The starting design was a nanobody that sat across a helix and neighbouring loops of a thioesterase from Lichenibacterium ramalinae, with CDR1 and CDR2 against the helix and CDR3 mostly on the loops.

The target sequence: MIAEGDISLTRAEYDLLIRGHTWIRSVDPYASLSRGWSGIFVDMLEALDLAMTEIAVERPGSHVRVIEFTTKSKFGSMRVYCGLAGVSGPPDGVWRLLRAIIDRAEERSALTCERCGAPGRLREVDEWLMTLCDAHATLEERP

The starting nanobody: EVQLVESGGGLVQAGGSLRLSCVASGIPVEKLVVAWYRQPPGNERDWVATIGGDRLKLADSVKGRFTVSRDNAKNTLYLQMNSLEPEDTATYYCWDYPLDIWGQGTLVTVSS

The predicted pose of the binder on its target:
């Protein structure tokens, strides 16, 4: 039995990773992240920071912000959802840029063990799809 | 908490130069996305410049005359204003884009 903190980040750990990314104005209280994807998540947040900085500089007078930010672990990958505020209509390229960054992070997670961050592959464990390395696949398959 | 404090305003003759400071606390200045705005007497705030990361954008009305820089050791942004004209007279503000935080402003008066 793996302890809950060994599977997913605690809420305090999750909030600490979000802190400092001030363009995220609100976070879903039920957001969660498998521990092995922490590095991917940090890399994604840094890429989003650069994107949001570019948007701010390229659009003087705008005040684009991310709202209702959330993550989930589903079907062996990290899934990221959010909305935007401060856009008077969908600006050309804003969603395209953010989606490209998010898609890359989600794709990386599908190849990364969700327990430990080592290379992994999709596996079925007790009717659940998970991405696991060999070591953790063995542990999950033994009661 | 994040705070921004402007200083360096004053009276200057047309054609002169002035350097404004925006001192940040609560966050490293290199992580800020900051805009400079100015409010001429009796008018609305006008955008002057935005700096974030390695990017800088200036309003057309100040291009070639104004620039923005950082001093990370002093956690300070600077607005260097050269070739000042009377229409540059305004209260100048720095503004933190992500958190929507304004400084209190510093007055620049350009006499002809």
């Amino acid at each position: 039995m793996i302890a809950e903190g060994d599977i997913s980040l605690t809420r305090a750990e999750y909030d600490l990773l979000i802190r400092g990314h001030t363009w995220i104005r609100s976070v879903d209280p039920y957001a969660s992240l498998s521990r092995g994807w922490s590095g991917i998540f940090v890399d994604m947040l840094e890429a989003l920071d650069l994107a949001m900085t570019e948007i701010a500089v390229e659009r003087p007078g705008s005040h684009v912000r991310v709202i209702e930010f959330t993550t989930k672990s589903k079907f062996g990958s990290m899934r990221v959802y959010c909305g935007l505020a401060g856009v008077s209509g969908p600006p050309d390229g804003v969603w395209r840029l953010l989606r490209a960054i998010i898609d890359r992070a989600e794709e990386r997670s599908a190849l990364t063990c969700e327990r430990c961050g080592a290379p992994g592959r999709l596996r079925e464990v007790d009717e659940w799809l998970m991405t696991l390395c060999d070591a953790h696949a063995t542990l999950e398959e033994r009661p | 908490e994040v705070q921004l404090v402007e200083s360096g305003g004053g009276l200057v003759q047309a054609g002169g130069s002035l350097r404004l400071s925006c001192v940040a606390s609560g966050i490293p200045v290199e992580k800020l996305v900051v805009a400079w705005y100015r409010q001429p007497p009796g008018n609305e705030r006008d955008w002057v410049a935005t700096i974030g990361g390695d990017r800088l954008k200036l309003a057309d009305s100040v291009k070639g005359r104004f620039t923005v820089s950082r001093d990370n050791a002093k956690n300070t942004l600077y607005l260097q204003m050269n070739s000042l004209e009377p229409e540059d007279t305004a209260t100048y503000y720095c503004w933190d884009y992500p958190l929507d935080i304004w400084g209190q402003g510093t007055l620049v008066t350009v006499s002809s």

Nothing here was measured: the structures were computed, and the effect of each substitution was inferred from the predicted interface. Residues are numbered sequentially along each chain, not by an antibody scheme.

On the helix, binder V33 rested against target T53, while binder T50, R55 and K57 gathered around target V57. Framework residue W47 met target P60 just beyond the helix. In CDR3, W95, Y97 and D100 surrounded target H63, and P98 and L99 reached a second target loop, which carries T22, W23 and R25.

The first round combined G52L and K57L in CDR2 with D100Y in CDR3. G52 had grazed target T53 and V57, K57 had lain against target V57 and P60, and D100 against target H63. Together they were predicted to destabilize the complex severely. The nanobody could no longer be placed reliably, so there were no contacts to show which substitution was responsible. The starting design remained the parent, the best design so far and the basis for the next round.

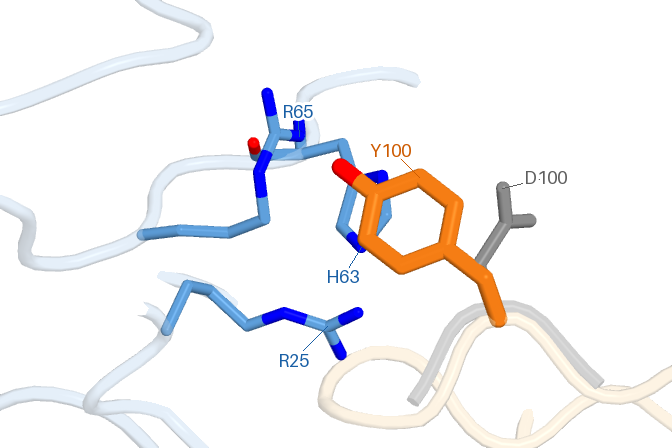
D100Y laid onto the parent's pose near target R25, H63 and R65, with the old side chain gray, the new one orange and target residues blue. Only one of the repeated predictions is pictured each time, with dashes for its possible hydrogen bonds; only those that persist from model to model count as bonds in the text.

Round two made Y97H in CDR3. The tyrosine had contacted target A56, S62 and H63, with hydrogen bonds to H63 and the backbone of V64. The substitution was predicted to be advantageous, and it became part of the parent. Histidine kept both bonds, added one to the backbone of target S62 and touched target W23. Its smaller ring, able to donate and accept hydrogen bonds, probably suited this stretch of exposed backbone.

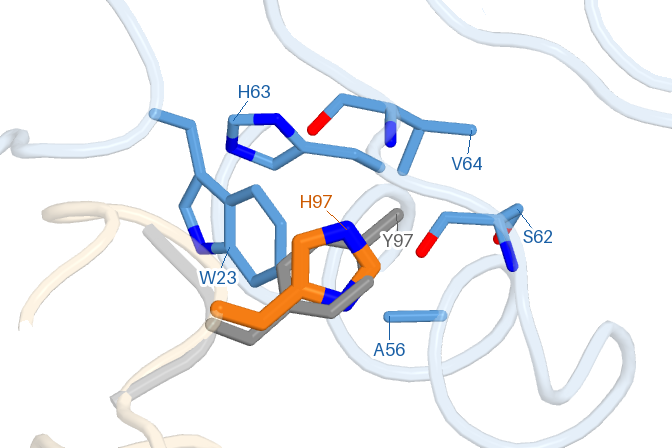
Y97H among target W23, A56, S62, H63 and V64.

Next came T50D in CDR2 with L99V and D100T in CDR3. T50 had leaned on target V57 and D100 on target H63, while L99 had touched target T22 and bonded through its backbone to target R25. The prediction was of heavy damage, with no dependable binding mode. A carboxylate beside the nonpolar V57 may have been costly, though its effect could not be separated from the others.

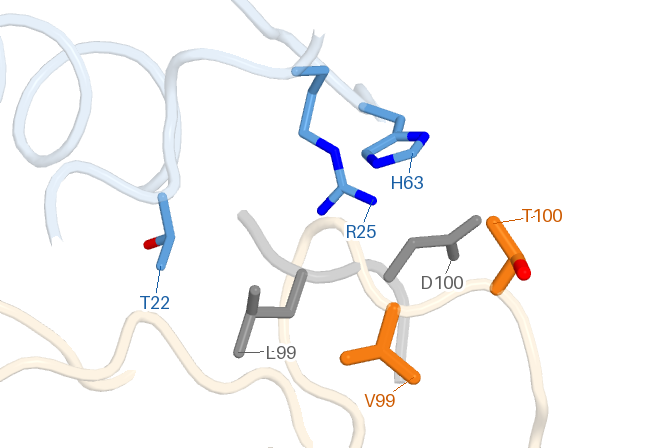
D100T and L99V laid onto the parent's pose, with target T22, R25 and H63.

Round four brought L56T, P98F and L99Y. L56, in CDR2, had made no consistent contact. P98 had rested on target T22 and W23, L99 on T22, and both had made backbone hydrogen bonds to target R25. This set was predicted to stabilize the complex, and all three were carried forward. F98 extended from target T22 and W23 to M52 and A56, Y99 stayed on T22, and T56 brushed target V57. Elsewhere, binder K57 gained a salt bridge to target E58, and H97 lost touch with target W23. The phenyl ring plausibly filled a hydrophobic patch between loop and helix, but this round alone could not assign the credit.

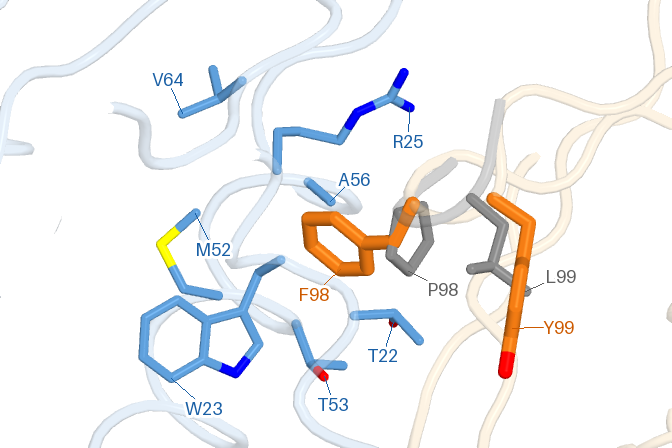
P98F and L99Y beside target T22, W23, R25, M52 and A56.

F98W then enlarged the ring that lay against target T22, W23, M52 and A56. It was predicted to be tolerated, leaving stability about unchanged, and the parent kept F98. Tryptophan held three of those partners but lost T22, suggesting that the patch accepted a larger aromatic without rewarding it.

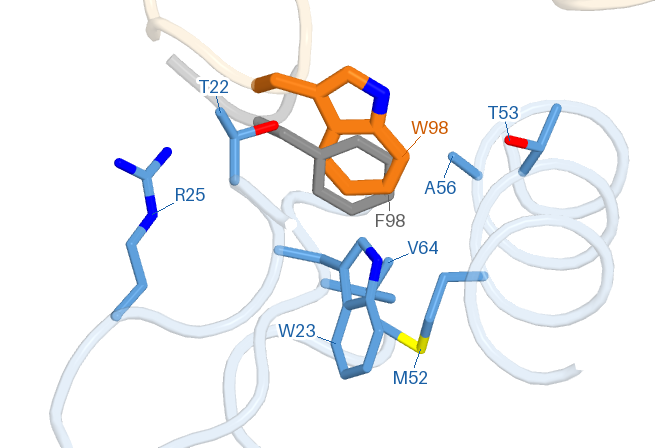
F98W with target T22, W23, M52 and A56.

In round six, R55L replaced a CDR2 arginine that had lain along target E54 and V57 and formed salt bridges with E54 and E58. A more stable complex was predicted, and this variant became the parent. Leucine gave up the bridges but still contacted E54 and V57. New contacts also appeared from binder V33 to target A56, F98 to target R65 and Y99 to target R25. Exposed salt bridges often contribute little because water competes for the charges, so compact nonpolar packing may have been worth more here.

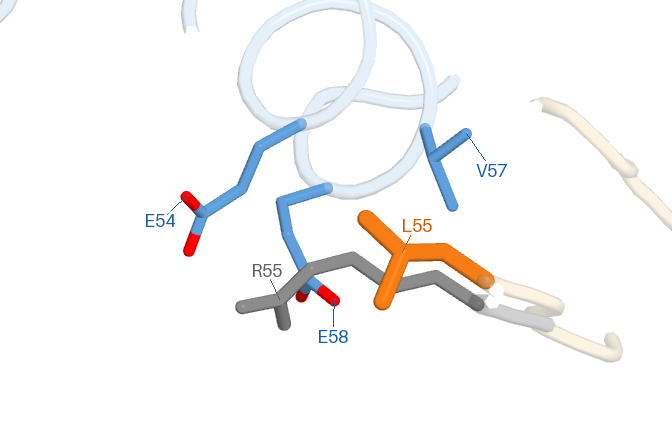
R55L against target E54, V57 and E58.

G52S put a small side chain on the CDR2 glycine that skimmed target T53 and V57. It was predicted to be highly damaging, and no trustworthy pose emerged. There may have been no room so near the helix, or the loop may have needed a backbone conformation that only glycine adopts easily.

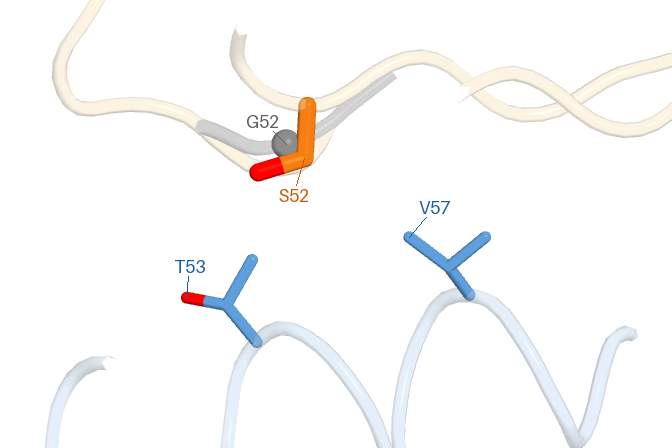
G52S beside target T53 and V57.

Round eight tried F98E. By then the phenylalanine touched target T22, W23, M52, A56 and R65, and its backbone bonded to R25. Strong destabilization was predicted. Glutamate made hydrogen bonds to T22 and, through its backbone, R65, but retained none of the packing. Binder H97 also lost its bond to target V64, and Y99 its contact with target R25. A charged group was presumably a poor replacement for a ring on this largely nonpolar surface.

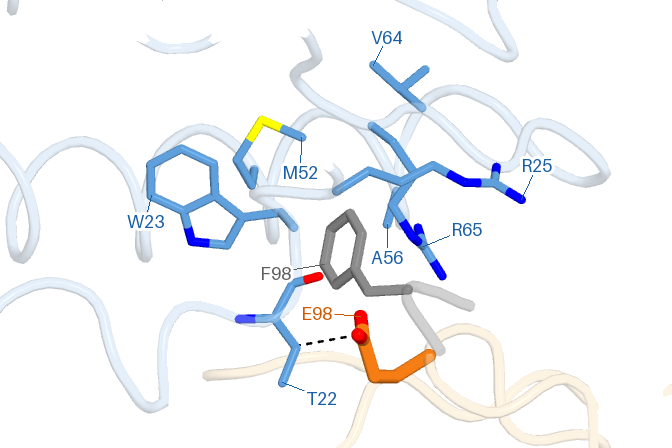
F98E among target T22, W23, R25, M52, A56 and R65.

G53D altered another CDR2 glycine, which had only grazed target T53. The complex was predicted to be much less stable. Aspartate actually made fuller contact with T53, so the contacts did not explain the result. Partial burial of its charge or strain in the loop were both possible.

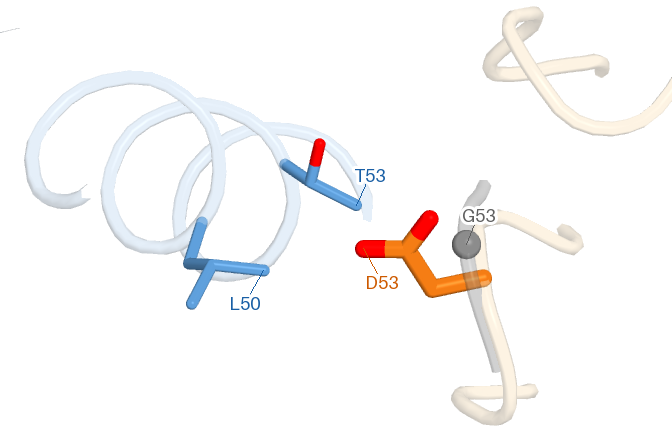
G53D near target L50 and T53.

Round ten joined V33I in CDR1 to H97E and Y99L in CDR3. V33 had contacted target T53 and A56, H97 target A56, H63 and the V64 backbone, and Y99 target T22 and R25. The combination was predicted to be very damaging. I33 kept the same partners, while E97 traded the V64 bond for bonds to the backbone of target G61, S62 and H63. L99 lost target R25, and binder F98 lost both R25 and R65. The extra hydrogen bonds apparently did not compensate for a looser fit elsewhere in CDR3.

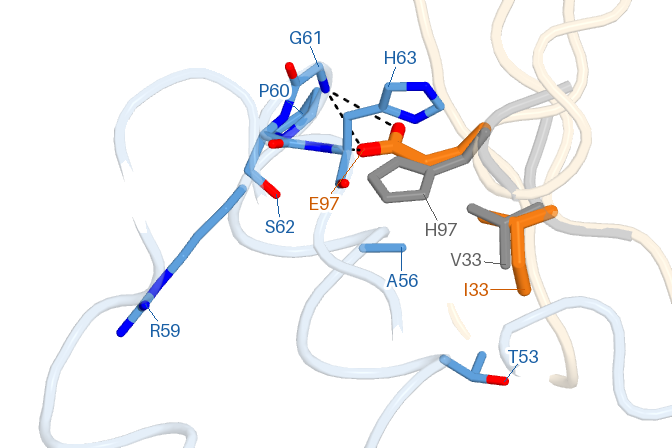
H97E and V33I with target T53, A56, G61, S62 and H63.

F98N exchanged the ring spanning target T22, W23, M52, A56 and R65 for a small neutral amide. It was predicted to destabilize the complex, though less than glutamate had. Asparagine scarcely reached T22, binder V33 lost target A56, and Y99 lost target R25. Removing the ring therefore seemed costly even when no charge was introduced.

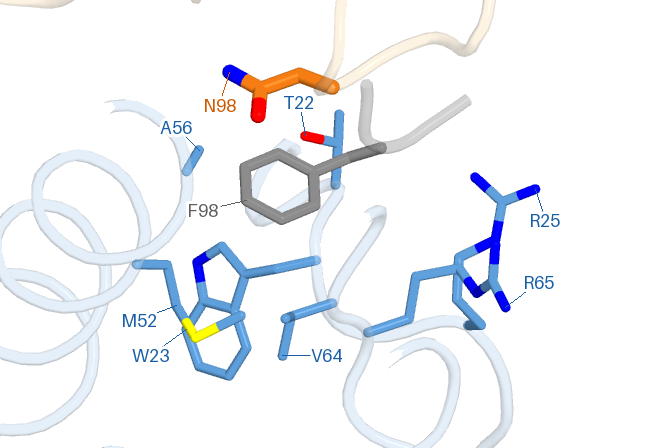
F98N with target T22, W23, M52, A56 and R65.

Round twelve made T56V, F98K and Y99I. T56 had lightly touched target V57, F98 had covered the patch around target W23 and M52, and Y99 had lain on target T22 and R25. A large loss of stability was predicted. V56 remained peripheral, K98 made only backbone hydrogen bonds to target T22 and R25, and I99 hardly reached R25. This fitted a need for nonpolar packing at position 98, although the other substitutions may have contributed.

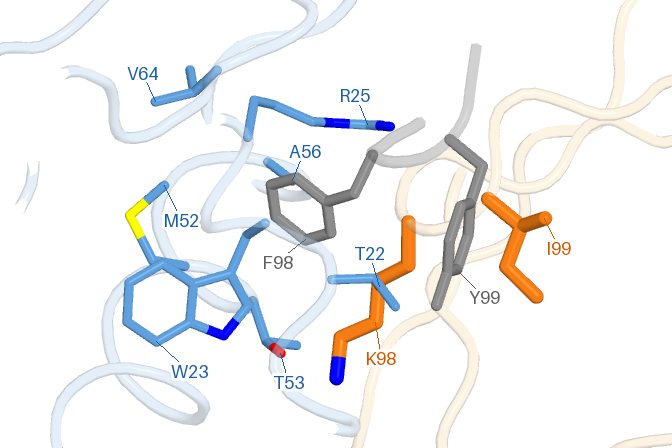
F98K and Y99I beside target T22, W23, R25, M52 and A56.

G52P, K57L and Y99G followed. G52 had sat close to target T53 and V57, K57 had bonded to both the side chain and backbone of target E58 while touching P60, and Y99 had contacted target T22 and R25. The trio was predicted to be severely damaging, and the nanobody's placement became uncertain. Losing G52 might have been enough, given the serine result, but two contacting side chains had changed as well.

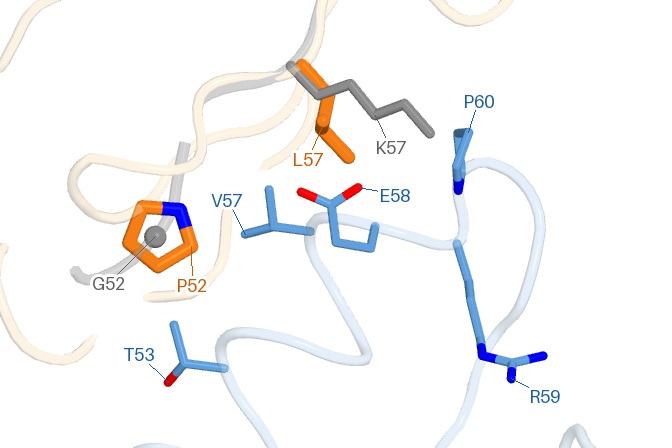
K57L and G52P laid onto the parent's pose, with target T53, V57, E58 and P60.

In round fourteen, G52I placed a branched hydrophobic group where glycine had just reached target T53 and V57. It was predicted to destabilize the complex greatly, again without a reliable pose. Since serine and isoleucine fared alike, the likely problem was having a side chain there at all, whatever its polarity.

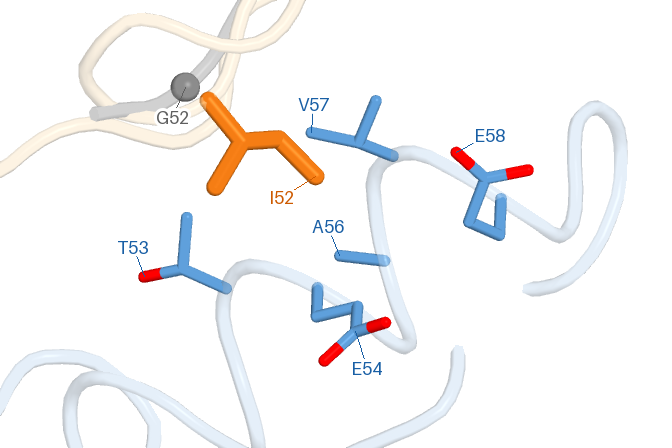
G52I beside target T53, E54, A56, V57 and E58.

Round fifteen made I51T, G53K and K57G in CDR2. I51 had brushed target V57, G53 had brushed target T53, and K57 had engaged target E58 and P60. The predicted damage was large, and the parent stood. K53 reached target D49, L50 and T53, but T51 had no lasting contact, G57 only skimmed target V57, and binder F98 lost target A56 and R65. The new contacts along the helix probably could not offset the missing salt bridge and a disturbed loop.

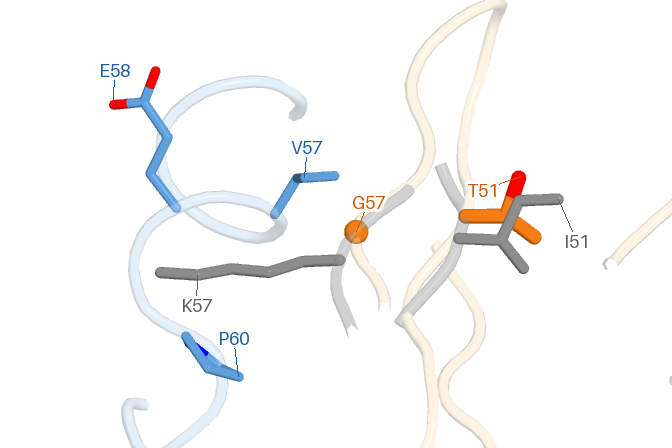
K57G and I51T near target V57, E58 and P60.

The best design overall was the one from round six, carrying L55 and T56 in CDR2 and H97, F98 and Y99 in CDR3. Its interface was modelled with confidence, and its complex was predicted to be far more stable than the starting one.

Its sequence: EVQLVESGGGLVQAGGSLRLSCVASGIPVEKLVVAWYRQPPGNERDWVATIGGDLTKLADSVKGRFTVSRDNAKNTLYLQMNSLEPEDTATYYCWDHFYDIWGQGTLVTVSS

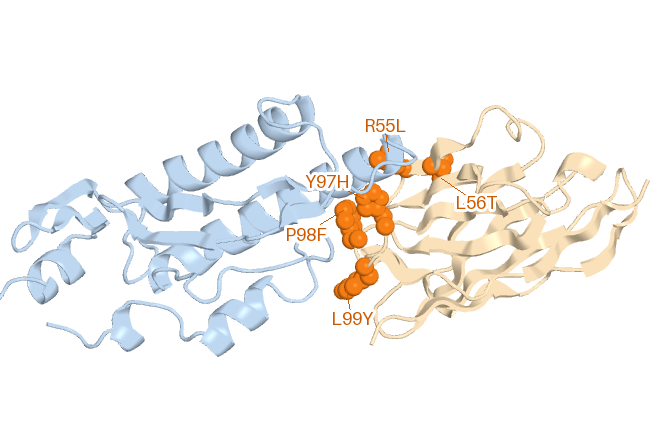
The whole final complex, with the target pale blue, the binder pale orange and the side chains that differ from the start as orange spheres.

Against this target, the predictions favored an aromatic at binder position 98, phenylalanine or about equally tryptophan, bridging target W23, M52 and A56. They preferred histidine to tyrosine at 97, beside target H63 and the V64 backbone, and leucine to arginine at 55, against target E54 and V57. Binder K57 paired with target E58 and Y99 covered target T22 and R25, though neither position was tested alone. Binder V33, W47, T50, W95 and D100 supplied the remaining packing. The predictions argued against small polar or charged residues at 98 and against replacing glycine at 52 or 53, two positions that made little contact yet accepted none of the substitutions tried.